The target is elongation factor Ts from Flavobacteriales.

Target sequence: MHAGNKLASLVSLSKKTPDSPEISKNISMQVAAMNPIALDKESVDKNTIDKETQIIKEQLIQEGKPEKIIENIAKGKLNKFFKDNTLINQNYIKESKISVKDYINSIDKELEIRNFSRLSLS

Starting minibinder sequence: GEEEKEEVVTISLLLSKEDEKDRRKITKLLKKKLKEFAKKDKEKEDEIPPIRIYPESEKDGDKYYIIFFVDGLPPKNVKELAEVLIEEAQ

Predicted structure:
């Protein structure tokens, strides 16, 4: 029923300030909860983009959308995919009206996420 | 130029209450690996501060987070630490 109930996330930040421990804690909880696939849109690999694009277009064809507008609709849905699945663009779980990037920038505009990892522990 | 001195690395573990004892195992593994990182630095750098681990826990309903702040870890070792944790989870 509750398979994979042990998760680890690792987050590193670009600098150490008095705020870095709380920021890194909150971002590591975001990673564990929302499972982003990449840091930002530019970091998503091409195979993932191609696969998601194919799924979107097949779905629009099945819905009977005219071929002339499928490309524009698919572009919009692909942008939503990037928003939902890249870390800095995700809605911040502790305040869903702002992005993770907005959260960080509200505290320190020069601080960046350097790297993150998420893994299931057995 | 400015050197990359320190990064704050946070490792968050989402565990059930039944698995809380894994915190001690994971803490020991992290400490052991971090000591290995320090020893693999063949040339001792006098400016590198000691690596410190500050375990913390946070409870959110039925979820239990074990949080480790790792202070003093060079950025290149952060990537290797993530790879070790992935390997140990397998």

All structures and outcomes here were computed, and no affinity was measured.

## Trial 1: I11R and I86S

The binder edits I11R, in the first strand, and I86S, in the second helix, were predicted to be deleterious. The isoleucines had rested against the target's L10 and L119, respectively, and the variant could not be placed reliably. Lost hydrophobic packing was a plausible cause, though either edit could have been responsible.

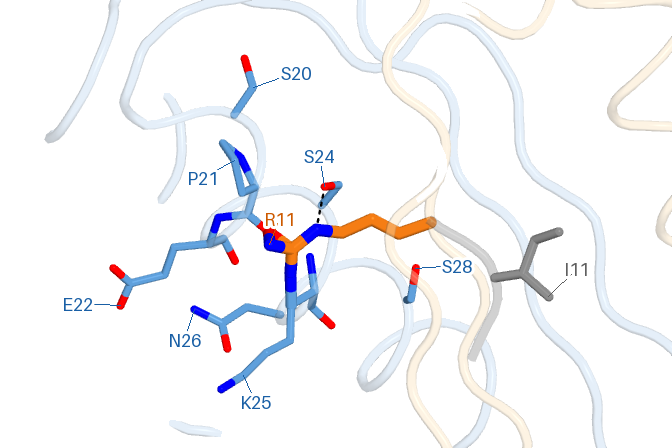
I11R near target S24, K25 and S28, with the old side chain gray, the new one orange and target residues blue. These views use one predicted model apiece and draw its polar contacts as dashes; the description keeps to bonds found in a majority of the models.

## Trial 2: I11T and Y65H

With I11T and the second-strand edit Y65H, predicted affinity fell below the starting design's. Binder I11 had covered target L10, and binder Y65 had lain against target M29. No dependable complex emerged, perhaps because smaller, polar replacements suited these greasy partners poorly.

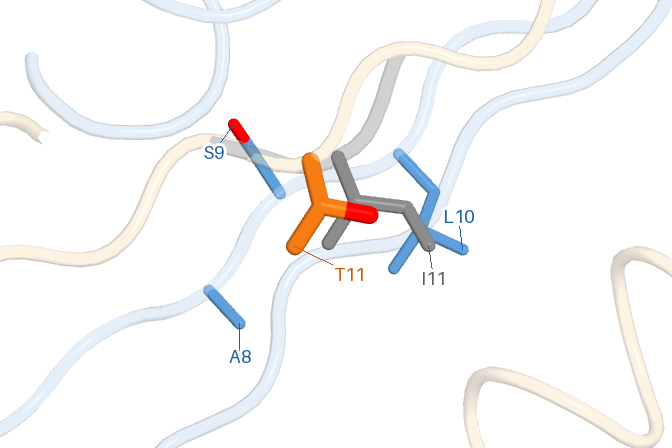
I11T beside target A8, S9 and L10.

## Trial 3: L14I and D71F

L14I in the first strand and D71F in a loop were predicted to be neutral. Binder I14 kept leucine's backbone hydrogen bonding and packing with target L7. Binder F71 traded a salt bridge to target K16 for packing against that lysine, and the pose shifted. The salt bridge appeared replaceable, but neither edit was kept.

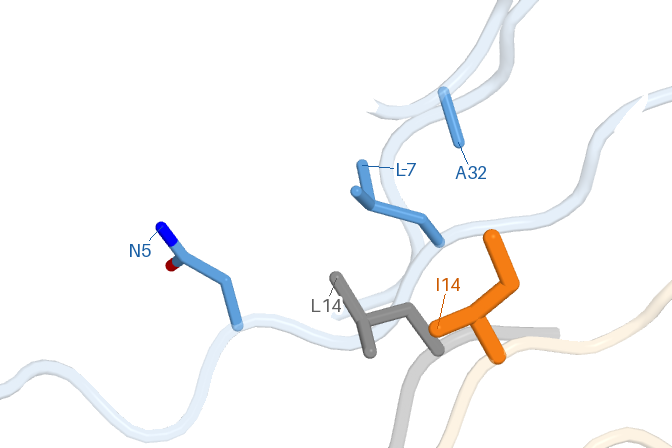
L14I with target N5, L7 and A32.

## Trial 4: E6K, Y65F and F69Y

Combining the loop edit E6K with Y65F and F69Y in the second strand left predicted affinity about level. In a shifted pose, binder K6 lost glutamate's faint contact with target K16, F65 still covered target M29, and Y69 retained target P21 but not K25. Either aromatic ring seemed acceptable at these strand positions. The starting design remained the running best.

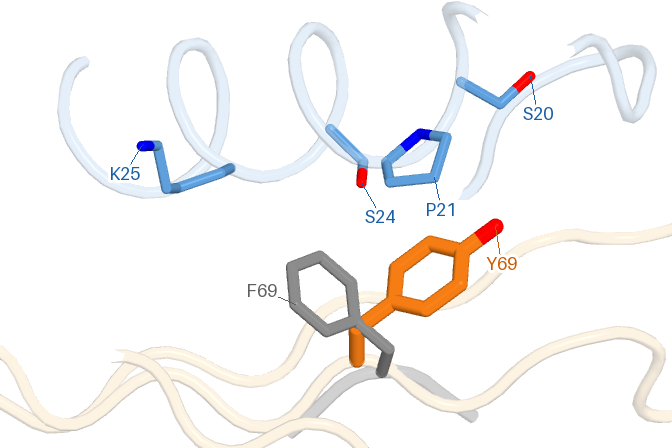
F69Y with target S20, P21, S24 and K25.

## Trial 5: V8I, V9H and T10S

V8I, V9H and T10S, where a loop enters the first strand, made no clear difference in silico and were dropped. The pose moved, but binder positions 8 and 10 kept their backbone hydrogen bonds to target L13 and V11. Binder H9 added a hydrogen bond to target S12, which valine had only grazed. Preserved strand pairing may have explained the tolerance.

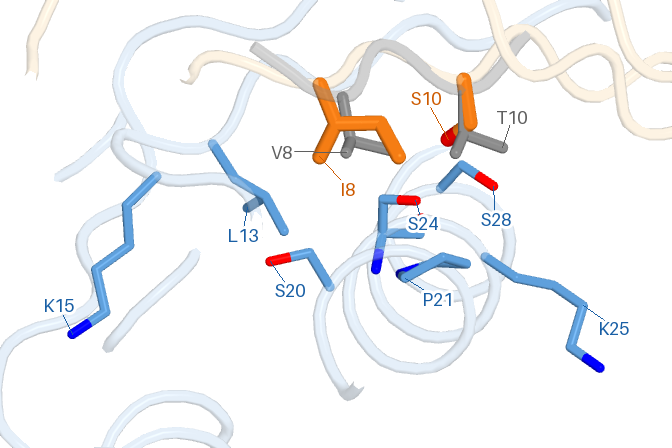
T10S and V8I near target L13, S20, P21 and S24.

## Trial 6: E7L, T10A and V78L

The variant carrying E7L (loop), T10A (first strand) and V78L (second helix) outperformed the starting design in silico and became the running best. Binder L7 gave up a salt bridge to target R114. Binder A10 lost threonine's hydrogen bond to target S24 but kept the packing and strand pairing, while L78 left target S12 and brushed L10. As the pose shifted, binder I86 gained target L7, A8 and L121. That hydrophobic contact may have outweighed the polar losses, though no single edit could be credited.

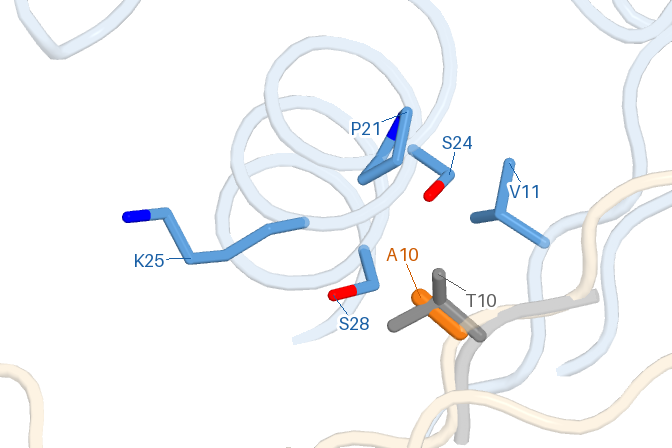
T10A with target V11, S24 and S28.

## Trial 7: L7Y and I11S

Predicted affinity fell with L7Y and I11S. Binder Y7, like leucine, only skimmed the target around L13 and S14. Binder S11 retained little of isoleucine's packing on target L10, and neighboring binder S12 lost its hydrogen bond to target S28. Serine may have been too small to support this stretch, but its effect was not isolated.

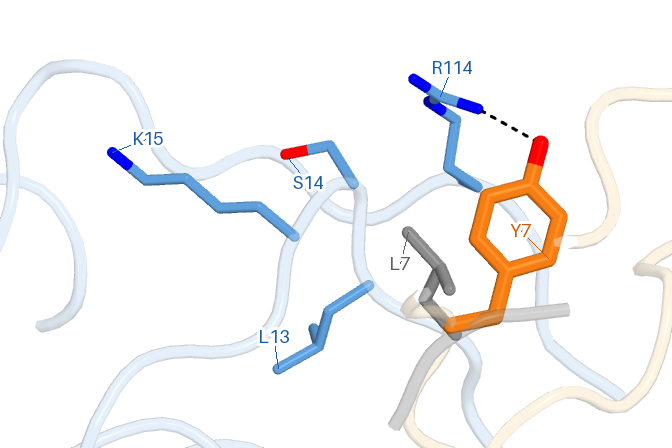
L7Y near target L13, S14, K15 and R114.

## Trial 8: L7Y, S16A and E56A

The loop edits L7Y, S16A and E56A together underperformed the running best in silico. This time binder Y7 settled against target L13, S14 and R114, while position 16 still only brushed target N5. E56A removed a salt bridge to target K25, possibly costing more than the new packing supplied, although tyrosine itself remained a suspect.

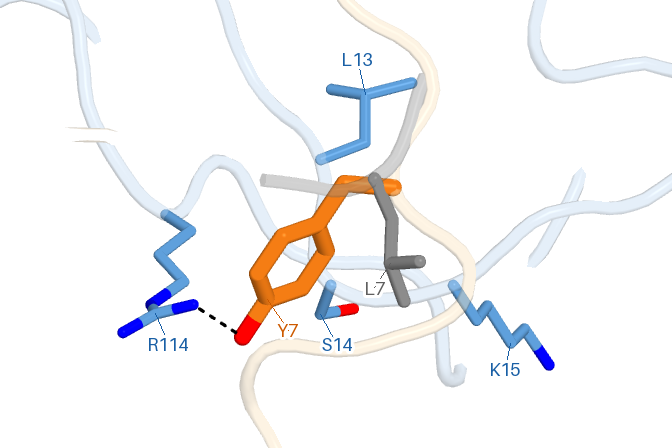
L7Y alongside target L13, S14, K15 and R114.

## Trial 9: V9H

V9H alone was predicted to be strongly deleterious. Binder V9, in the first strand, had packed against target L10, and the histidine variant had no credible pose. Histidine had been tolerated in trial 5, so its cost apparently depended on the neighboring residues or the pose.

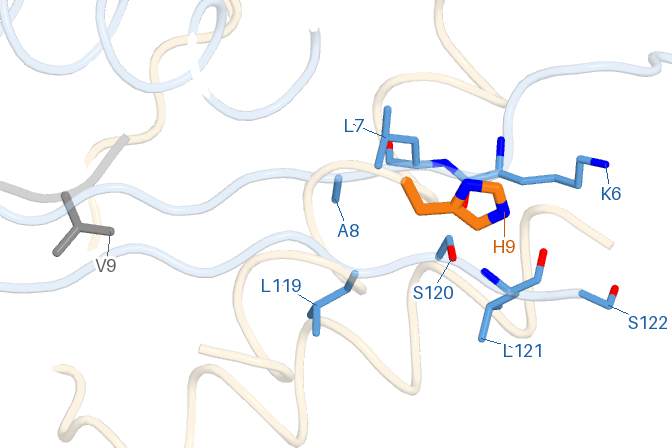
V9H, with the variant laid onto the earlier design's pose, and target K6 to A8 and L119 to S122.

## Trial 10: E4Y, D71W and Q90H

E4Y, D71W and Q90H, all in loops, were predicted to be neutral and were not retained. Binder Y4 lost a marginal contact with target R114, and H90 added target L121 to glutamine's contact with K6. Binder W71 replaced the salt bridge to target K16 with packing, again suggesting that a ring against lysine's hydrocarbon chain could stand in for charge pairing.

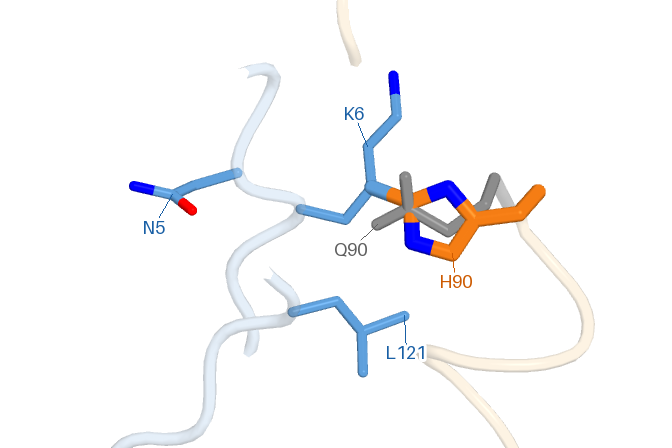
Q90H with target N5, K6 and L121.

## Trial 11: A10E

Predicted affinity dropped sharply with A10E. Binder A10 had paired with the backbone of target V11 while tucking against S24 in a target helix. With glutamate, no reliable arrangement was found. Since threonine, serine and alanine had all fitted, the space was probably too tight for a longer, charged side chain.

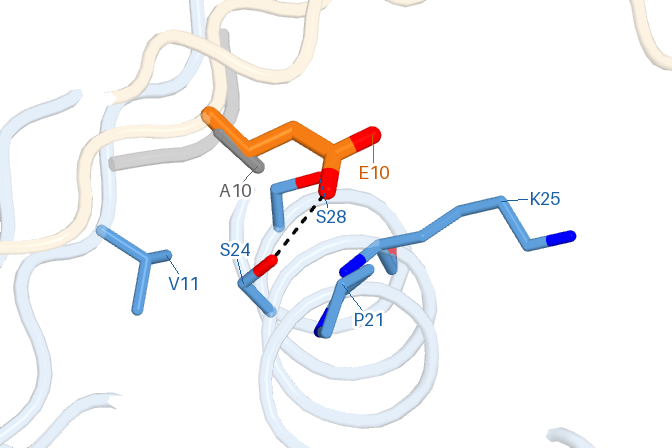
A10E near target V11, S24, K25 and S28.

## Trial 12: I11L and Q90R

I11L and the terminal edit Q90R were predicted to be deleterious. Binder L11 lost isoleucine's contact with target L10 and merely grazed A8 and S9, while R90 moved from target K6 to L121. Isoleucine's beta-branched shape, which favors strands, may have mattered beyond its hydrophobicity, though arginine could also have contributed.

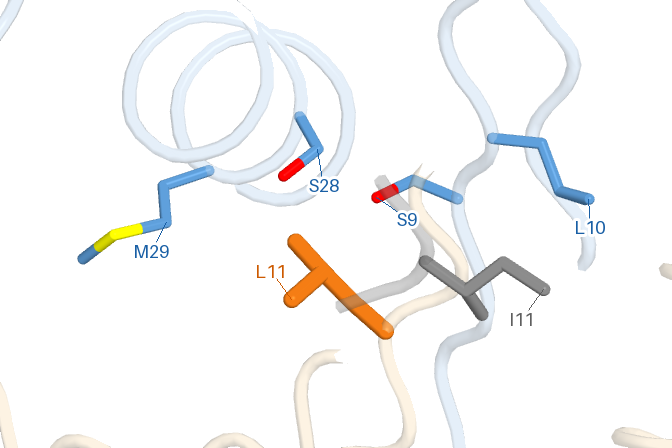
I11L with target S9, L10, S28 and M29.

## Trial 13: P75L

Predicted affinity rose with P75L, in the second helix, and this variant became the running best. Proline had scarcely reached target N115, whereas leucine packed against it. The longer side chain plausibly filled a gap and may also have suited the helix better. The gain came despite binder V8 losing its backbone hydrogen bond to target L13.

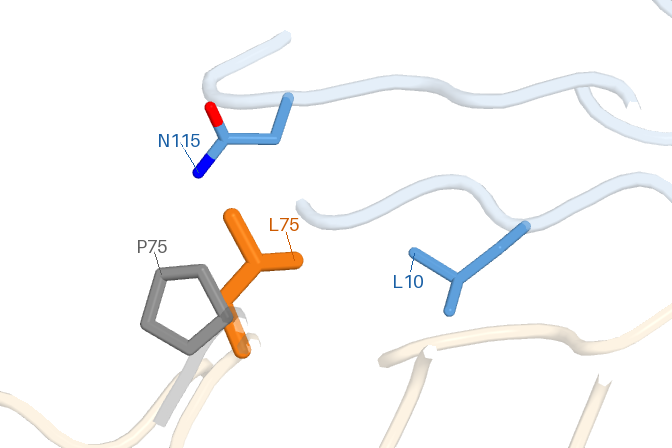
P75L with target L10 and N115.

## Trial 14: E6D and K79D

E6D in a loop and K79D in the second helix underperformed in silico. Binder E6 had by now formed hydrogen bonds to target S12 and N115 and a salt bridge to R114, but aspartate lay against target K15 and K16 instead. Binder D79 gained a hydrogen bond to target S117, which lysine had only brushed. Aspartate at position 6 may have been too short to maintain glutamate's network.

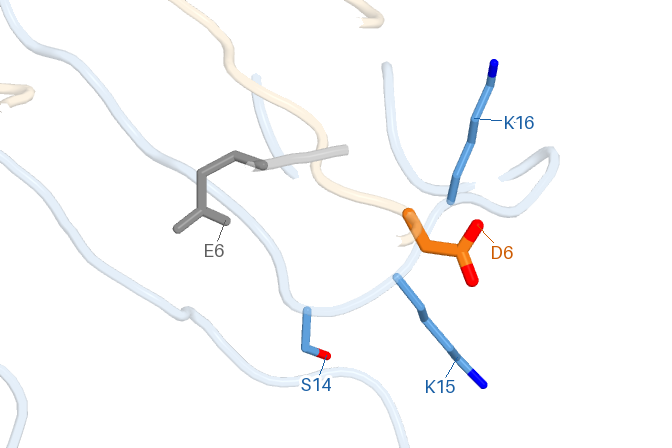
E6D near target S14, K15 and K16, with the old binder laid onto the new pose.

## Trial 15: E58P and D60Y

The loop edits E58P and D60Y were predicted to be beneficial, and both entered the running best. Binder P58 packed against target M29, which glutamate had hardly reached, and Y60 covered target A33, where aspartate had made no lasting contact. Binder L14 also gained target A32. Nonpolar surfaces probably suited this hydrophobic helix face better than acidic groups did.

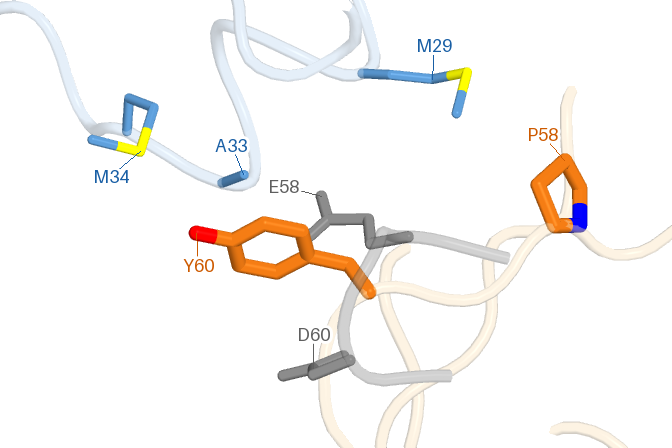
E58P and D60Y with target M29, A33 and M34, the old binder laid onto the new pose.

## Trial 16: P58E and I86V

Reverting with P58E while adding I86V lowered predicted affinity. Binder E58 kept target M29 and formed salt bridges to K25 and K94. Binder V86 retained target A8 and L121 but exchanged L119 and S120 for K6 and L7. The extra charge pairs evidently did not compensate, perhaps for lost loop rigidity or for valine's shorter reach.

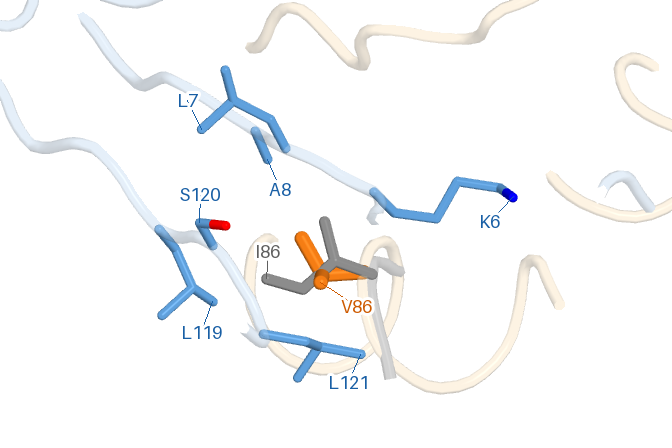
I86V between target K6 to A8 and L119 to L121.

## Trial 17: V8I, V9H and A89I

V8I, V9H and the loop edit A89I underperformed by a wide margin in silico. Binder I8 kept its backbone bond to target L13 but stopped packing there, and H9, like valine, lay against target S12. Binder I89 lost alanine's backbone hydrogen bond to target K6. Elsewhere, the binder lost E4's salt bridge to target R114 and E6's contacts with target S12, suggesting that the bulkier residues disturbed the N-terminal segment.

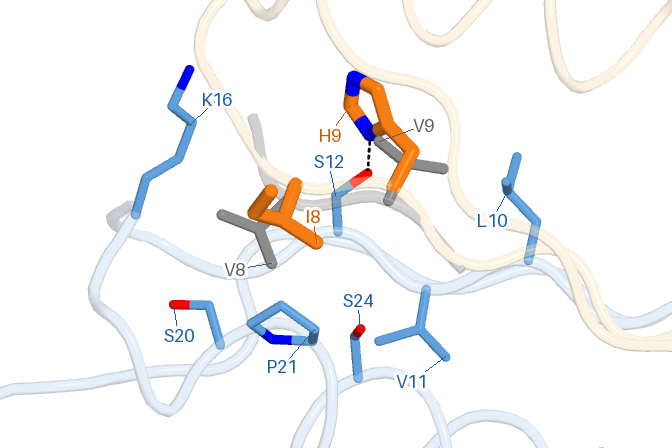
V8I and V9H near target L10, S12, K16 and S20.

## Trial 18: F69I and I86V

The pair F69I and I86V was predicted to be highly deleterious. Binder F69 had spanned target P21 and K25, whereas isoleucine only grazed P21 and S24. Binder V86 kept most of isoleucine's partners, including target L119. Losing the broad aromatic face was a likely contributor, although the edits were not separated.

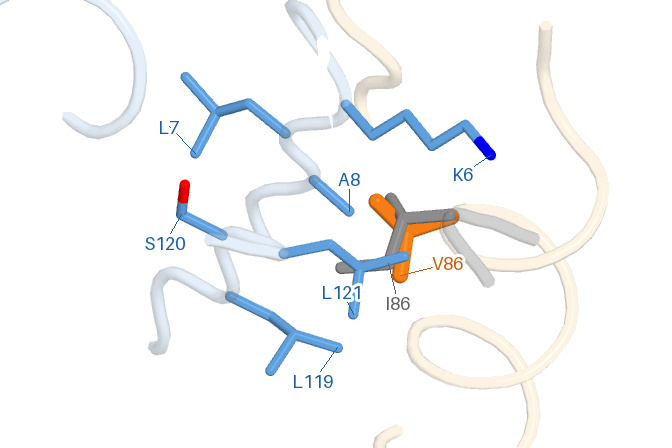
I86V with target K6 to A8 and L119 to L121.

## Trial 19: V8I and A82K

With V8I and the second-helix edit A82K, predicted affinity fell steeply. Binder I8 lost the backbone bond to target L13 and packed only against S20. Binder K82 reached target L10, S117 and L119, hydrogen bonding to S117, where alanine had made only glancing contacts. Weakened strand pairing or a charge among leucines could have explained the drop.

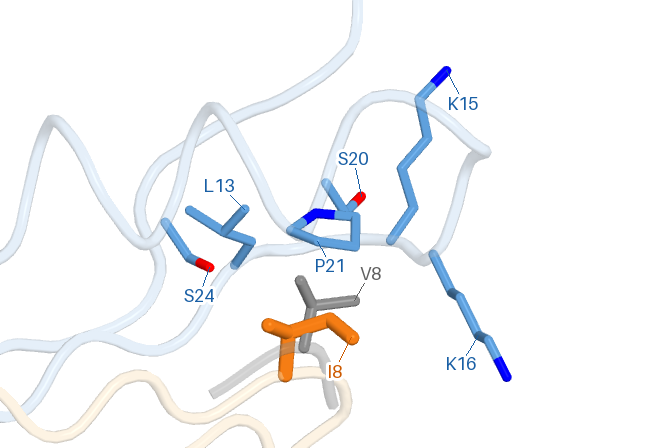
V8I near target L13, K16, S20 and P21.

## What this target wants from a binder

The best design came from trial 15. It carried E7L, T10A, E58P, D60Y, P75L and V78L, and far outperformed the starting design in silico.

Final sequence: GEEEKELVVAISLLLSKEDEKDRRKITKLLKKKLKEFAKKDKEKEDEIPPIRIYPESPKYGDKYYIIFFVDGLPLKNLKELAEVLIEEAQ

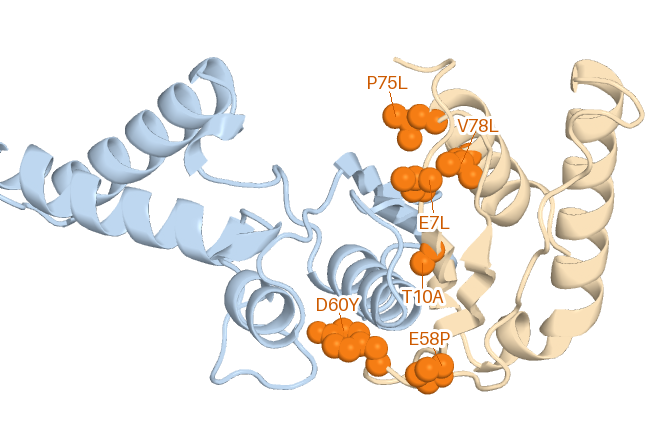
The final complex, with the target pale blue, the binder pale orange and side chains differing from the start as orange spheres.

The predictions favored a binder strand pairing through positions 8, 10, 12 and 14 with target L13, V11, S9 and L7. Along it, they preferred a small residue at 10, isoleucine at 11 and, in the later designs, valines at 8 and 9. Just before the strand, binder E6 supplied a long acidic side chain for target R114.

Around this core, the predictions favored nonpolar cover. On the target's helix, that meant aromatics at binder 65 and 69 for target M29 and P21, and binder P58 with Y60 for target M29 and A33. On the target's sheet, it meant binder L75 against target N115 and binder I86 against target A8, L119 and L121.

The clearest things to avoid were glutamate at binder 10 and histidine alone at 9. Evidence against shortening binder 6 or 86, removing the ring at 69 or placing lysine at 82 came only from combined edits. Extra salt bridges or hydrogen bonds did not reliably raise predicted affinity when strand pairing or close packing suffered.